Interviewer: A lone tryptophan stands out at this site, on a helical surface beside a beta strand. The target is a Bet v I/Major latex protein domain-containing protein from Fabaceae, possibly just one domain of it.

Its sequence is: MTLTGKESVELGIQTPADKFFSSLVNQLLDFQSVSDHVHEAKLHKGDGHSIGSVKQWTYTMDGKVATCQENFEAIDEQNKTLTFNLFGGDVSPQYKTLKAHLKVMDKGNRRGAIAKWTYEYEKLREDIAPPWAYLDLTTTFTKDLDAYLIKA

The starting minibinder is: MRKIRRFRYRGFDVTVEYDSDPVPQQRIALSNDEYPEGYTFYAQPGEELTDEEILARLRRVLRVIRR

Folding the sequences together gives this model.
């Protein structure tokens, strides 16, 4: 029980749900231009749009430069859910598995959307923290992406 | 059973909601005039955070959303 778990947050965003979701699935944006915390996001394997494609990320987390690799595990355009596997780099010394789940939800008759992020994880050791740093970075990135998309 | 508590914390309206049905869950939501879209986090299923734990999480959240 102590090695596995999930941590979830929901953020309100101004961008419509379809637009926000599509920006992450299609990955046509230069994410280095979206957020000061992202220093590099480059295709490592595959086409960048399909299950099994691997992207290499370099970012600042908790004041330190870190890296990971990421691949899409699942994409559900109808329900606006997306699952990333995160591995390699600074992830693998801490987590046997680390998955980021996104669900983007409409606000009914209200403008904007809700972005729900869930990190599902298995730690390598009990003294490793839950992935709160990754949730923090994801929250920052979500706010930056929202602001970028509203301006565009 | 549903319990709701509201307070202000460092410029945010905070709502702490506990609902036992269908599965016990505690939800903590923050918003203010500068961030009306809001931010929500949850305790683990079946868990109810203490005031100290809620405040610790709020401090972490504020570092992130006040960027």
């Amino acid at each position: 029980m102590t090695l596995t778990g999930k941590e979830s947050v929901e953020l309100g965003i101004q961008t419509p749900a379809d637009k926000f979701f599509s920006s992450l699935v299609n990955q046509l944006l230069d994410f280095q231009s979206v957020s000061d915390h992202v220093h590099e996001a480059k295709l490592h394997k595959g086409d960048g749009h399909s299950i099994g494609s691997v992207k290499q990320w370099t970012y600042t987390m908790d004041g330190k430069v870190a890296t990971c690799q990421e691949n899409f595990e699942a994409i559900d355009e109808q329900n606006k859910t997306l699952t990333f596997n995160l591995f390699g780099g600074d992830v693998s010394p801490q987590y046997k598995t680390l998955k980021a789940h996104l669900k983007v939800m409409d606000k009914g008759n209200r403008r904007g959307a809700i972005a729900k992020w869930t990190y599902e994880y298995e730690k390598l050791r009990e003294d490793i923290a839950p992935p709160w740093a990754y949730l923090d970075l994801t929250t920052t990135f979500t706010k930056d992406l929202d602001a970028y998309l509203i301006k565009a | 059973m549903r319990k709701i508590r509201r307070f202000r914390y460092r410029g945010f309206d905070v709502t702490v909601e506990y609902d036992s049905d269908p599965v016990p869950q505690q939800r903590i939501a923050l918003s203010n005039d500068e961030y009306p879209e809001g931010y929500t986090f949850y305790a683990q299923p079946g868990e109810e955070l203490t005031d100290e734990e809620i405040l610790a999480r709020l401090r972490r959240v504020l570092r992130v959303i006040r960027r």

How do they meet?

Designer: The binder's fourth strand pairs with the target strand running from K6 to G12, while its helix lies against the target's helical surface, from that tryptophan, W132, to K143. Every structure here, like every gain or loss in binding, is computed rather than measured. Each variant makes substitutions in the incumbent, the best binder so far, and is compared with it.

Interviewer: What does L30F/V64S do to binding?

Designer: Binder L30 has no lasting contact, while V64 rests against target D136 and T139. The pair weakens predicted binding, and no reliable pose emerges. Serine may be too small and polar to replace valine's packing, though L30F could contribute.

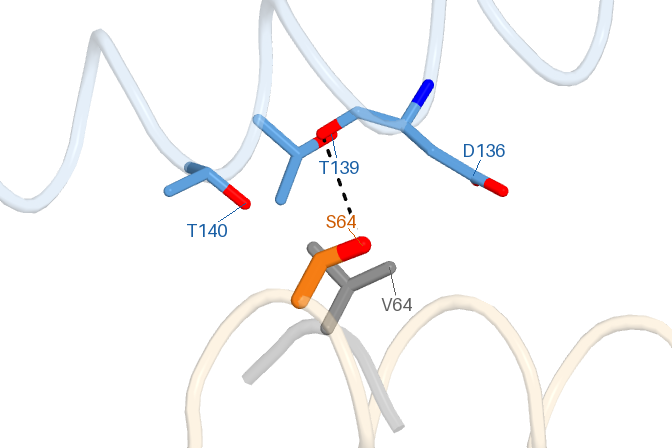
V64S beside target D136, T139 and T140, with the old side chain gray, the new one orange and target residues blue. In every panel, a dashed line is a polar contact in that particular model; a bond that most other predictions lack is treated as absent in the text.

Interviewer: Any binding benefit from Y35I/E37F/I65K?

Designer: Binder Y35 grazes target L11, G12 and K143, E37 lies along target G12 to Q14, and I65 meets target K143. The set is a large predicted liability, with no dependable pose. One possibility is that the new lysine repels target K143.

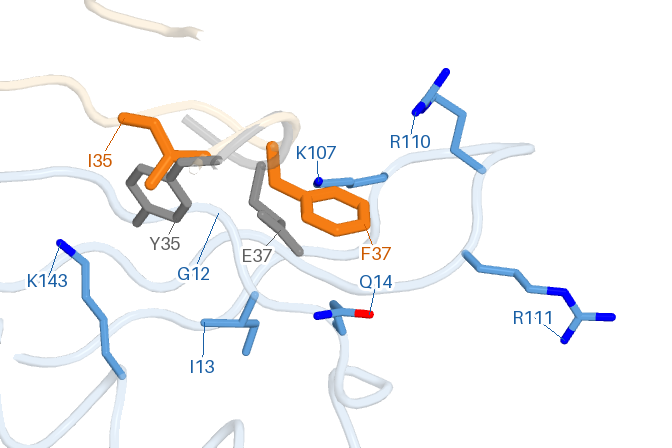
E37F and Y35I near target G12, I13, Q14, K107 and K143.

Interviewer: Does the T40Y/F41L/Q44Y variant still hold onto the target as well as before?

Designer: Binder T40 shares a backbone hydrogen bond with target E10, F41 brushes target S8 and V9, and Q44 hydrogen-bonds to target E7 and the K6 backbone. The variant is predicted to hold far less well. Its placement is uncertain, but two added tyrosines may crowd a strand already carrying Y42.

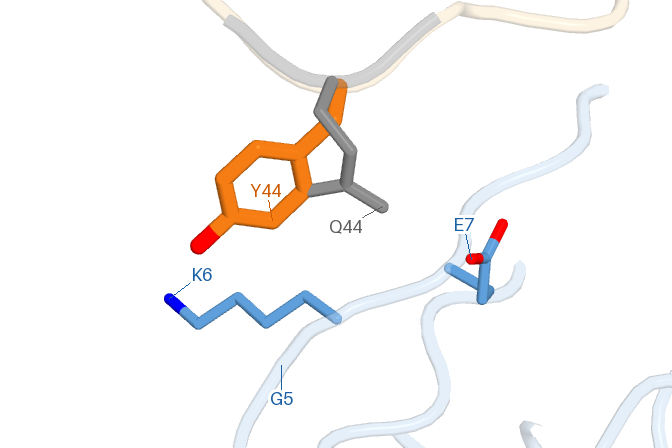
Q44Y laid onto the incumbent's pose, beside target G5, K6 and E7.

Interviewer: Should F41E/Y42G/R67E be avoided?

Designer: Binder F41 skims the target strand, Y42 lies against target S8 and hydrogen-bonds to E10, and R67 bonds to target H37. Yes, predicted binding drops sharply, leaving no clear pose. Glycine may loosen the strand, and added glutamates may suit this acidic site poorly.

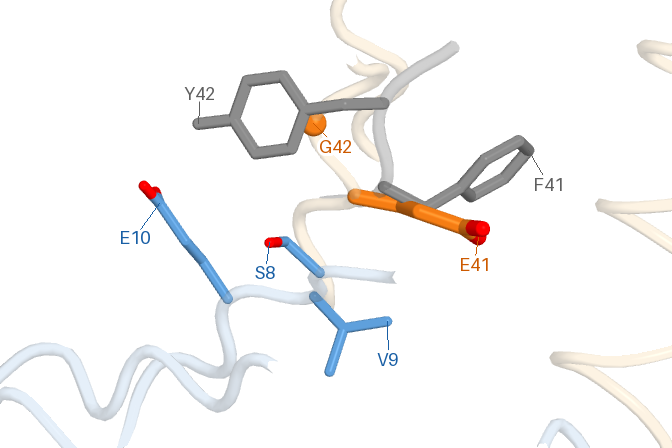
Y42G and F41E laid onto the incumbent's pose, beside target S8, V9 and E10.

Interviewer: What does E37S/Y39S/I65E do?

Designer: Binder E37 meets target G12 to Q14, Y39 covers target V9, L11 and T139, and I65 touches target K143. Modelled binding is much weaker. No pose is trustworthy, so lost nonpolar packing is only a plausible explanation.

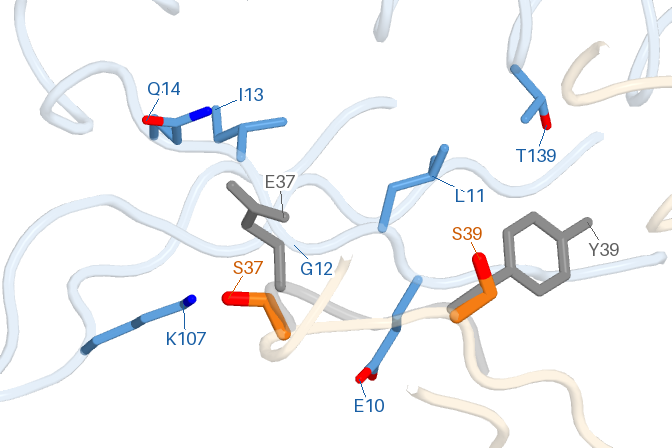
E37S and Y39S laid onto the incumbent's pose, near target L11, G12, Q14 and T139.

Interviewer: Any benefit from T40I/R57Y/V64E?

Designer: Binder T40 pairs with target E10, R57 just reaches target E7, and V64 sits on target D136 and T139. None is predicted: binding weakens and the pose is unresolved. A glutamate beside target D136 could be repelled.

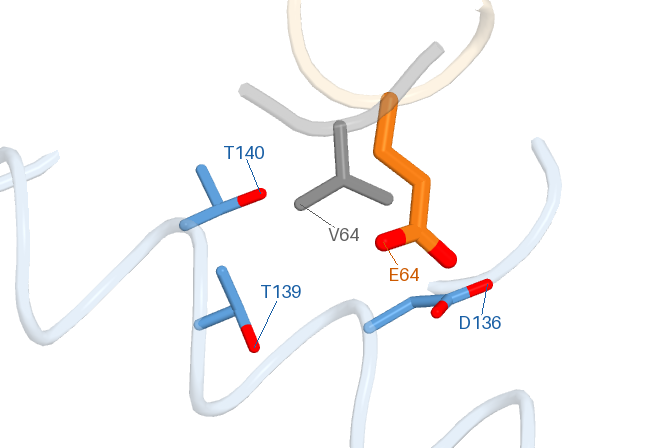
V64E laid onto the incumbent's pose, beside target D136, T139 and T140.

Interviewer: Does Y9R/Q44D hold on as well as the incumbent?

Designer: Binder Y9 makes no consistent contact, while Q44 bonds to target K6 and E7. The computed hold is far weaker, without a settled pose. Aspartate may lose glutamine's hydrogen bonds while bringing negative charge near target E7.

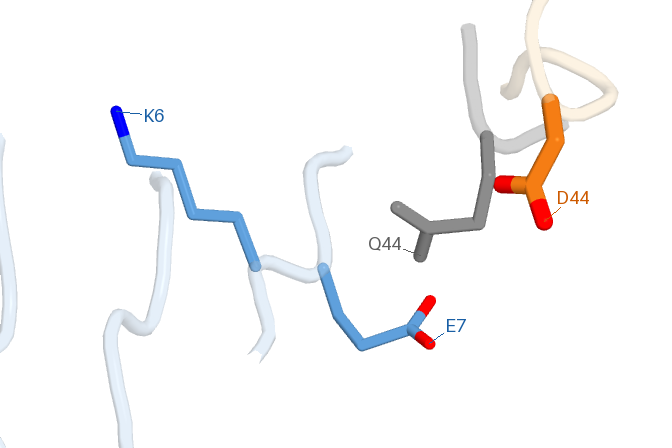
Q44D beside target K6 and E7.

Interviewer: Should E37H/R57K be avoided?

Designer: Binder E37 rests along target G12 to Q14, and R57 grazes target E7. Yes, predicted binding drops. No reliable pose results, and the old contacts don't explain why.

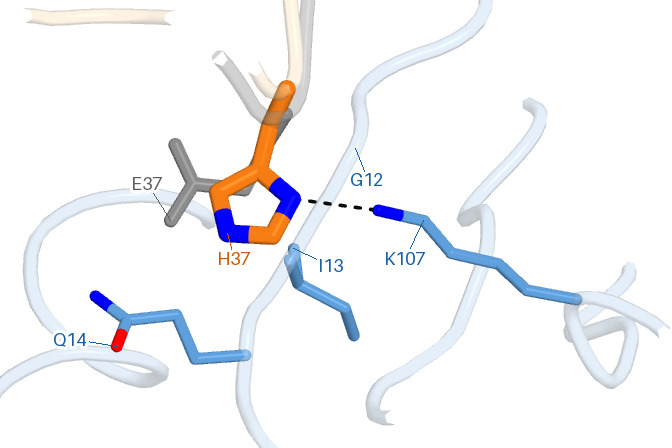
E37H beside target G12, I13, Q14 and K107.

Interviewer: What does T40K/F41M/Q44M do to binding?

Designer: These binder residues follow the target strand, T40 at E10, F41 lightly at S8 and V9, and Q44 at K6 and E7. Predicted binding weakens greatly, and the placement is unclear. Methionine cannot reproduce glutamine's side-chain hydrogen bonds, which may be part of the cost.

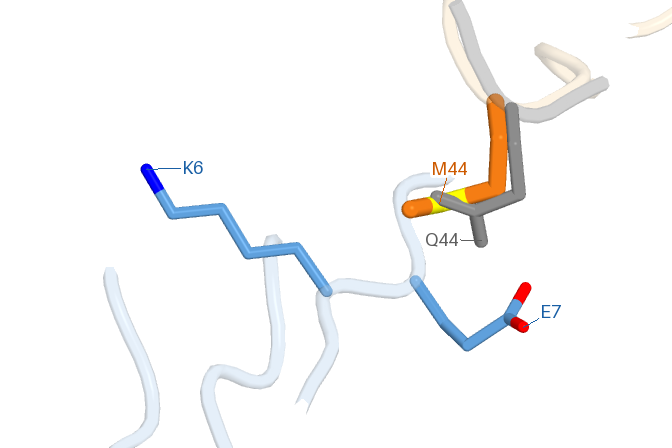
Q44M laid onto the incumbent's pose, beside target K6 and E7.

Interviewer: Any binding benefit from G38H/R60Y?

Designer: Binder G38 makes a backbone hydrogen bond with target G12, while R60 leans on target W132 and forms a salt bridge with D136. The pair is a major predicted liability, with no dependable pose. Losing the bridge probably hurts, and histidine may strain a loop shaped around glycine.

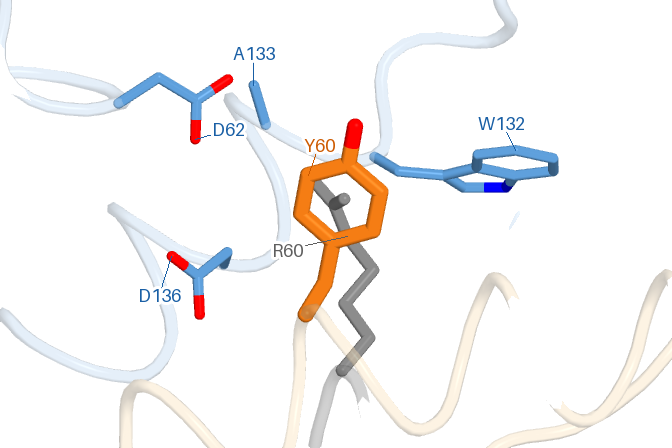
R60Y among target D62, W132, A133 and D136.

Interviewer: Does F41L/Y42S/Q44Y still hold on as well?

Designer: The incumbent is still the starting binder, whose F41 brushes target S8 and V9, Y42 contacts target S8 and E10, and Q44 bonds to target K6 and E7. Yes, the variant is predicted to hold far better, and it becomes the incumbent. Binder L41 nestles against target V9, while S42 and Y44 make backbone hydrogen bonds with target S8 and K6. Binder R57 gains a salt bridge to target D136, and Y39 trades packing at target V9 for a hydrogen bond to K143. Binder E37 and G38 release target G12.

The strands seem to pair more fully toward target K6. F41L and Q44Y also appear in the losing T40Y variant, so serine at 42, or avoiding tyrosine at 40, probably matters. No substitution is isolated.

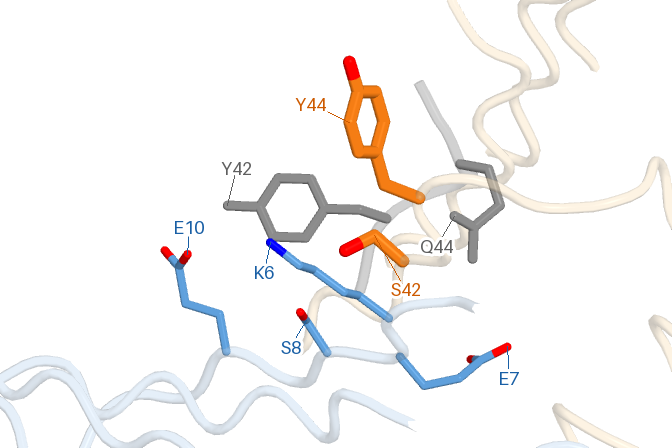
Y42S and Q44Y beside target K6, E7, S8 and E10.

Interviewer: Should R57L/V64R be avoided?

Designer: Binder R57 now rests on target W132 and bridges to D136, while V64 fits against target D136, T139 and T140. Yes, expected binding falls steeply, with no clear pose. Leucine cannot keep the bridge, and arginine may be too long for valine's place.

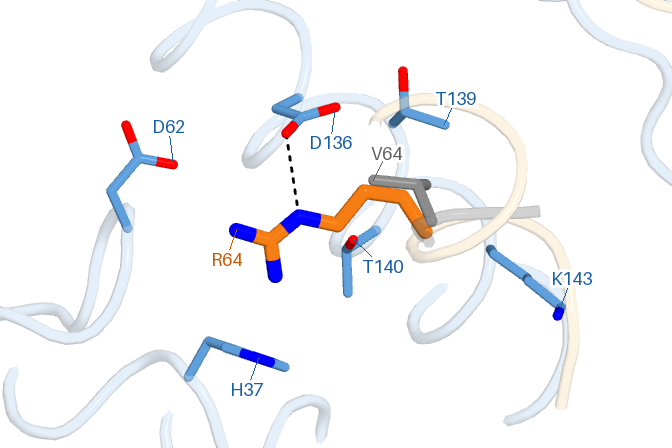
V64R among target H37, D136, T139, T140 and K143.

Interviewer: What does Y44D/R57Y/V64E do?

Designer: Binder Y44 pairs with target K6, R57 engages target W132 and D136, and V64 touches target D136, T139 and T140. Predicted binding is much weaker and the pose unresolved. Removing a positive charge and adding two negative ones probably sits badly with target E7 and D136.

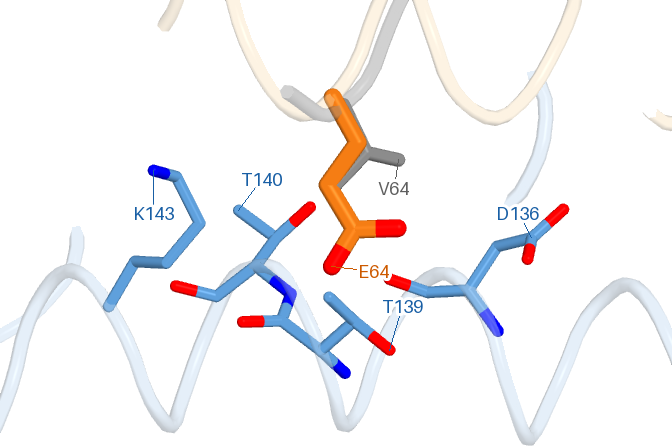
V64E laid onto the incumbent's pose, beside target D136, T139, T140 and K143.

Interviewer: Any benefit from S42Y/R57Y/V64S?

Designer: Binder S42 pairs with target S8, while R57 and V64 flank target D136. None is predicted; the loss is large, and no pose is reliable. Restoring tyrosine may disturb the strand pairing, but the lost bridge or valine packing could equally be responsible.

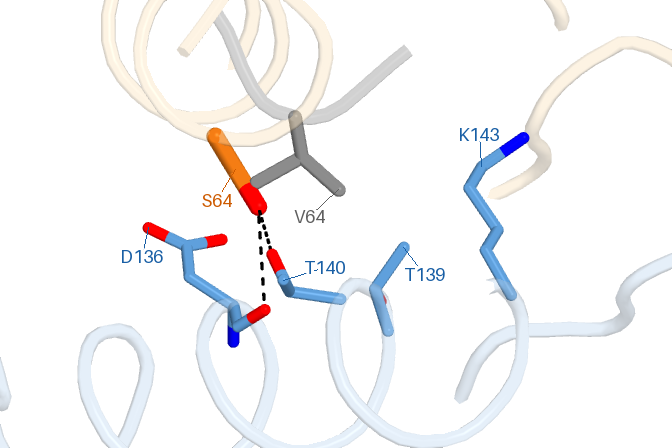
V64S beside target D136, T139, T140 and K143.

Interviewer: Does E47Y/R60I hold on as well as before?

Designer: Binder E47 skims target T2, while R60 bridges to target D62 and D136 and lies against W132. No, the modelled hold is far weaker, with uncertain placement. Isoleucine can satisfy neither aspartate, which seems the likelier cause.

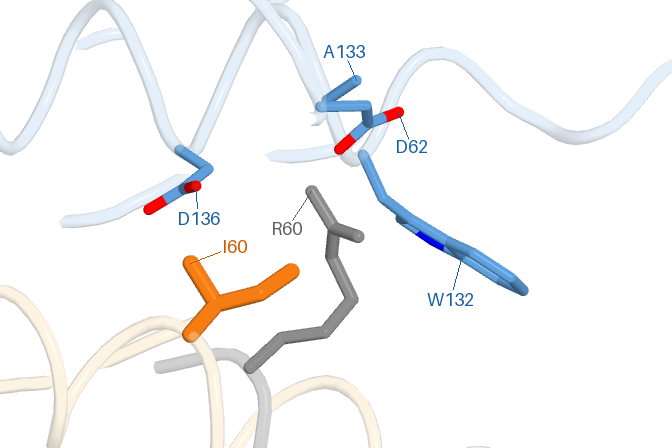
R60I among target D62, W132, A133 and D136.

Interviewer: Should L41M/V64L be avoided?

Designer: Binder L41 sits against target V9, and V64 against target D136, T139 and T140. Yes, predicted binding drops sharply. Binder M41 only grazes target S8 and V9, while L64 keeps target D136 and T139. Binder R57 loses its bridge, R60 leaves target W132, and Y39 shifts from target K143 to V9 and T139. The fit seems so close that even conservative substitutions unsettle neighbouring contacts.

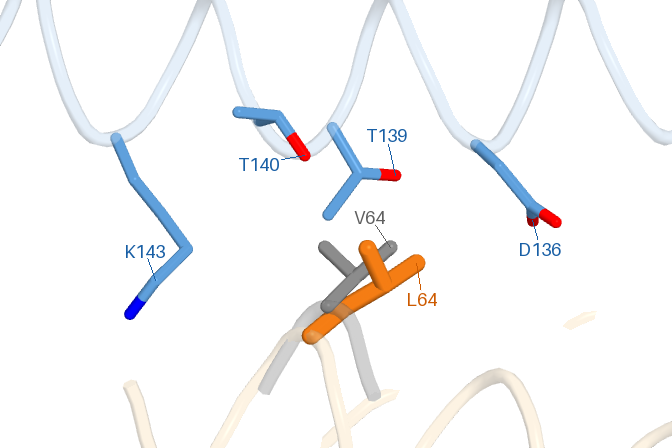
V64L beside target D136, T139, T140 and K143.

Interviewer: What does Y39I/T40I do to binding?

Designer: Binder Y39 touches target L11 and hydrogen-bonds to K143, while T40 pairs with target E10. The pair strengthens predicted binding and is carried into the new incumbent. Binder I39 settles against target V9, and I40 keeps the backbone bond to target E10 while adding packing there. Isoleucine's branched, nonpolar side chain favors strands, which may help at both positions, though neither earns the credit alone.

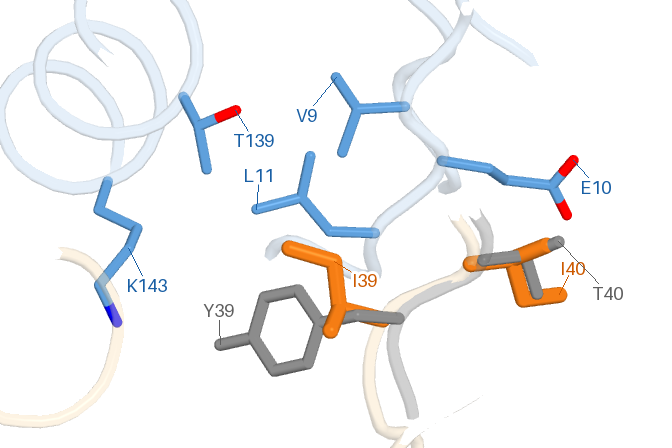
Y39I and T40I beside target V9, E10, L11, T139 and K143.

Interviewer: Any binding benefit from E37V/E53L/R57Y?

Designer: Binder E37 now bridges to target K107, E53 brushes target W132, and R57 engages target W132 and D136. None; this is a large predicted liability. Binder V37 meets target G12, L53 has no lasting contact, and Y57 packs against and hydrogen-bonds to target W132. Binder R60 and V64 both lose packing against target D136. The new contacts apparently cannot repay two lost salt bridges.

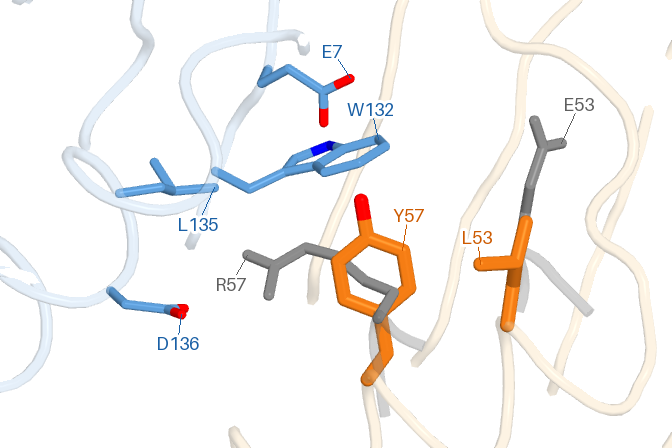
R57Y and E53L near target E7, W132, L135 and D136.

Interviewer: Does Y44D/R60L/I65W still hold onto the target as well?

Designer: Binder Y44 pairs with target K6, R60 bridges to target D62 and D136 while touching W132 and A133, and I65 grazes target K143. No, it is predicted to hold far less well. Binder D44 keeps the backbone bond and W65 covers target L11 and K143, but L60 scarcely reaches target D136. Binder I39 loses target V9, and V64 loses target D136. The missing arginine bridges probably outweigh the added packing, although aspartate near target E7 may also hurt.

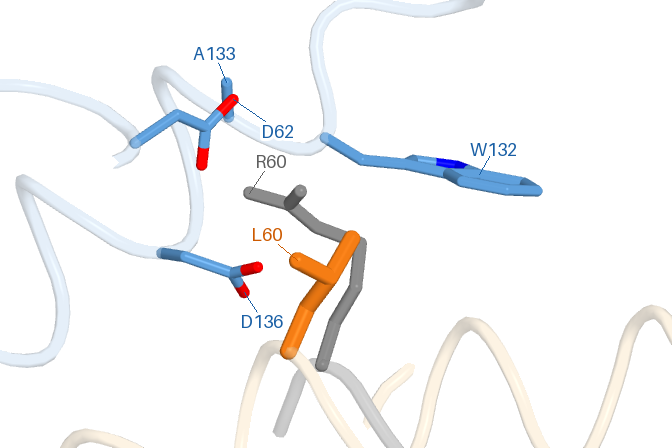
R60L among target D62, W132, A133 and D136.

Interviewer: Which design comes out best overall?

Designer: The one carrying Y39I/T40I/F41L/Y42S/Q44Y, which has a confidently modelled interface and is predicted to bind far better than the start.

Its sequence is: MRKIRRFRYRGFDVTVEYDSDPVPQQRIALSNDEYPEGIILSAYPGEELTDEEILARLRRVLRVIRR

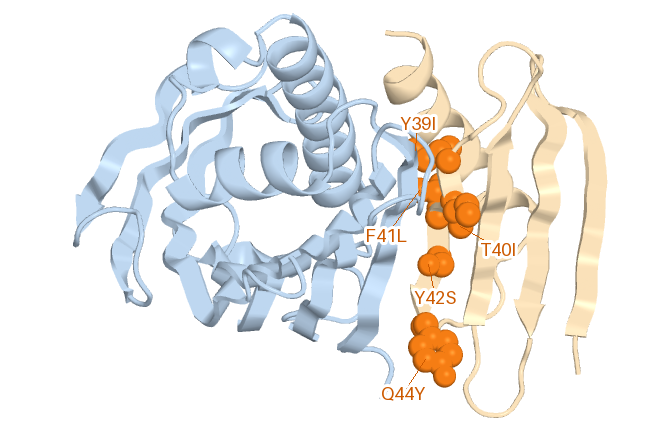
The whole final complex, with the target pale blue, the binder pale orange and side chains that differ from the start as orange spheres.

Interviewer: What does this target want from a binder?

Designer: The predictions favor a strand whose positions 40, 42 and 44 pair through the backbone with target E10, S8 and K6. They favor branched nonpolar side chains at binder 39 and 41 against target V9, together with isoleucine at 40, a small serine at 42 and tyrosine at 44.

On the binder's helix, they favor arginines at 57 and 60, which can lie against target W132 while bridging to D136, with R60 also reaching target D62. A compact valine suits binder 64, against target D136 and T139. At the edges, binder E37 complements target K107, and binder R67 complements target D144.

The predictions disfavor variants that remove those arginines, put acids at binder 44 or 64, or replace that valine with something larger or more polar. Because the substitutions always come in groups, each preference at a single position remains an inference.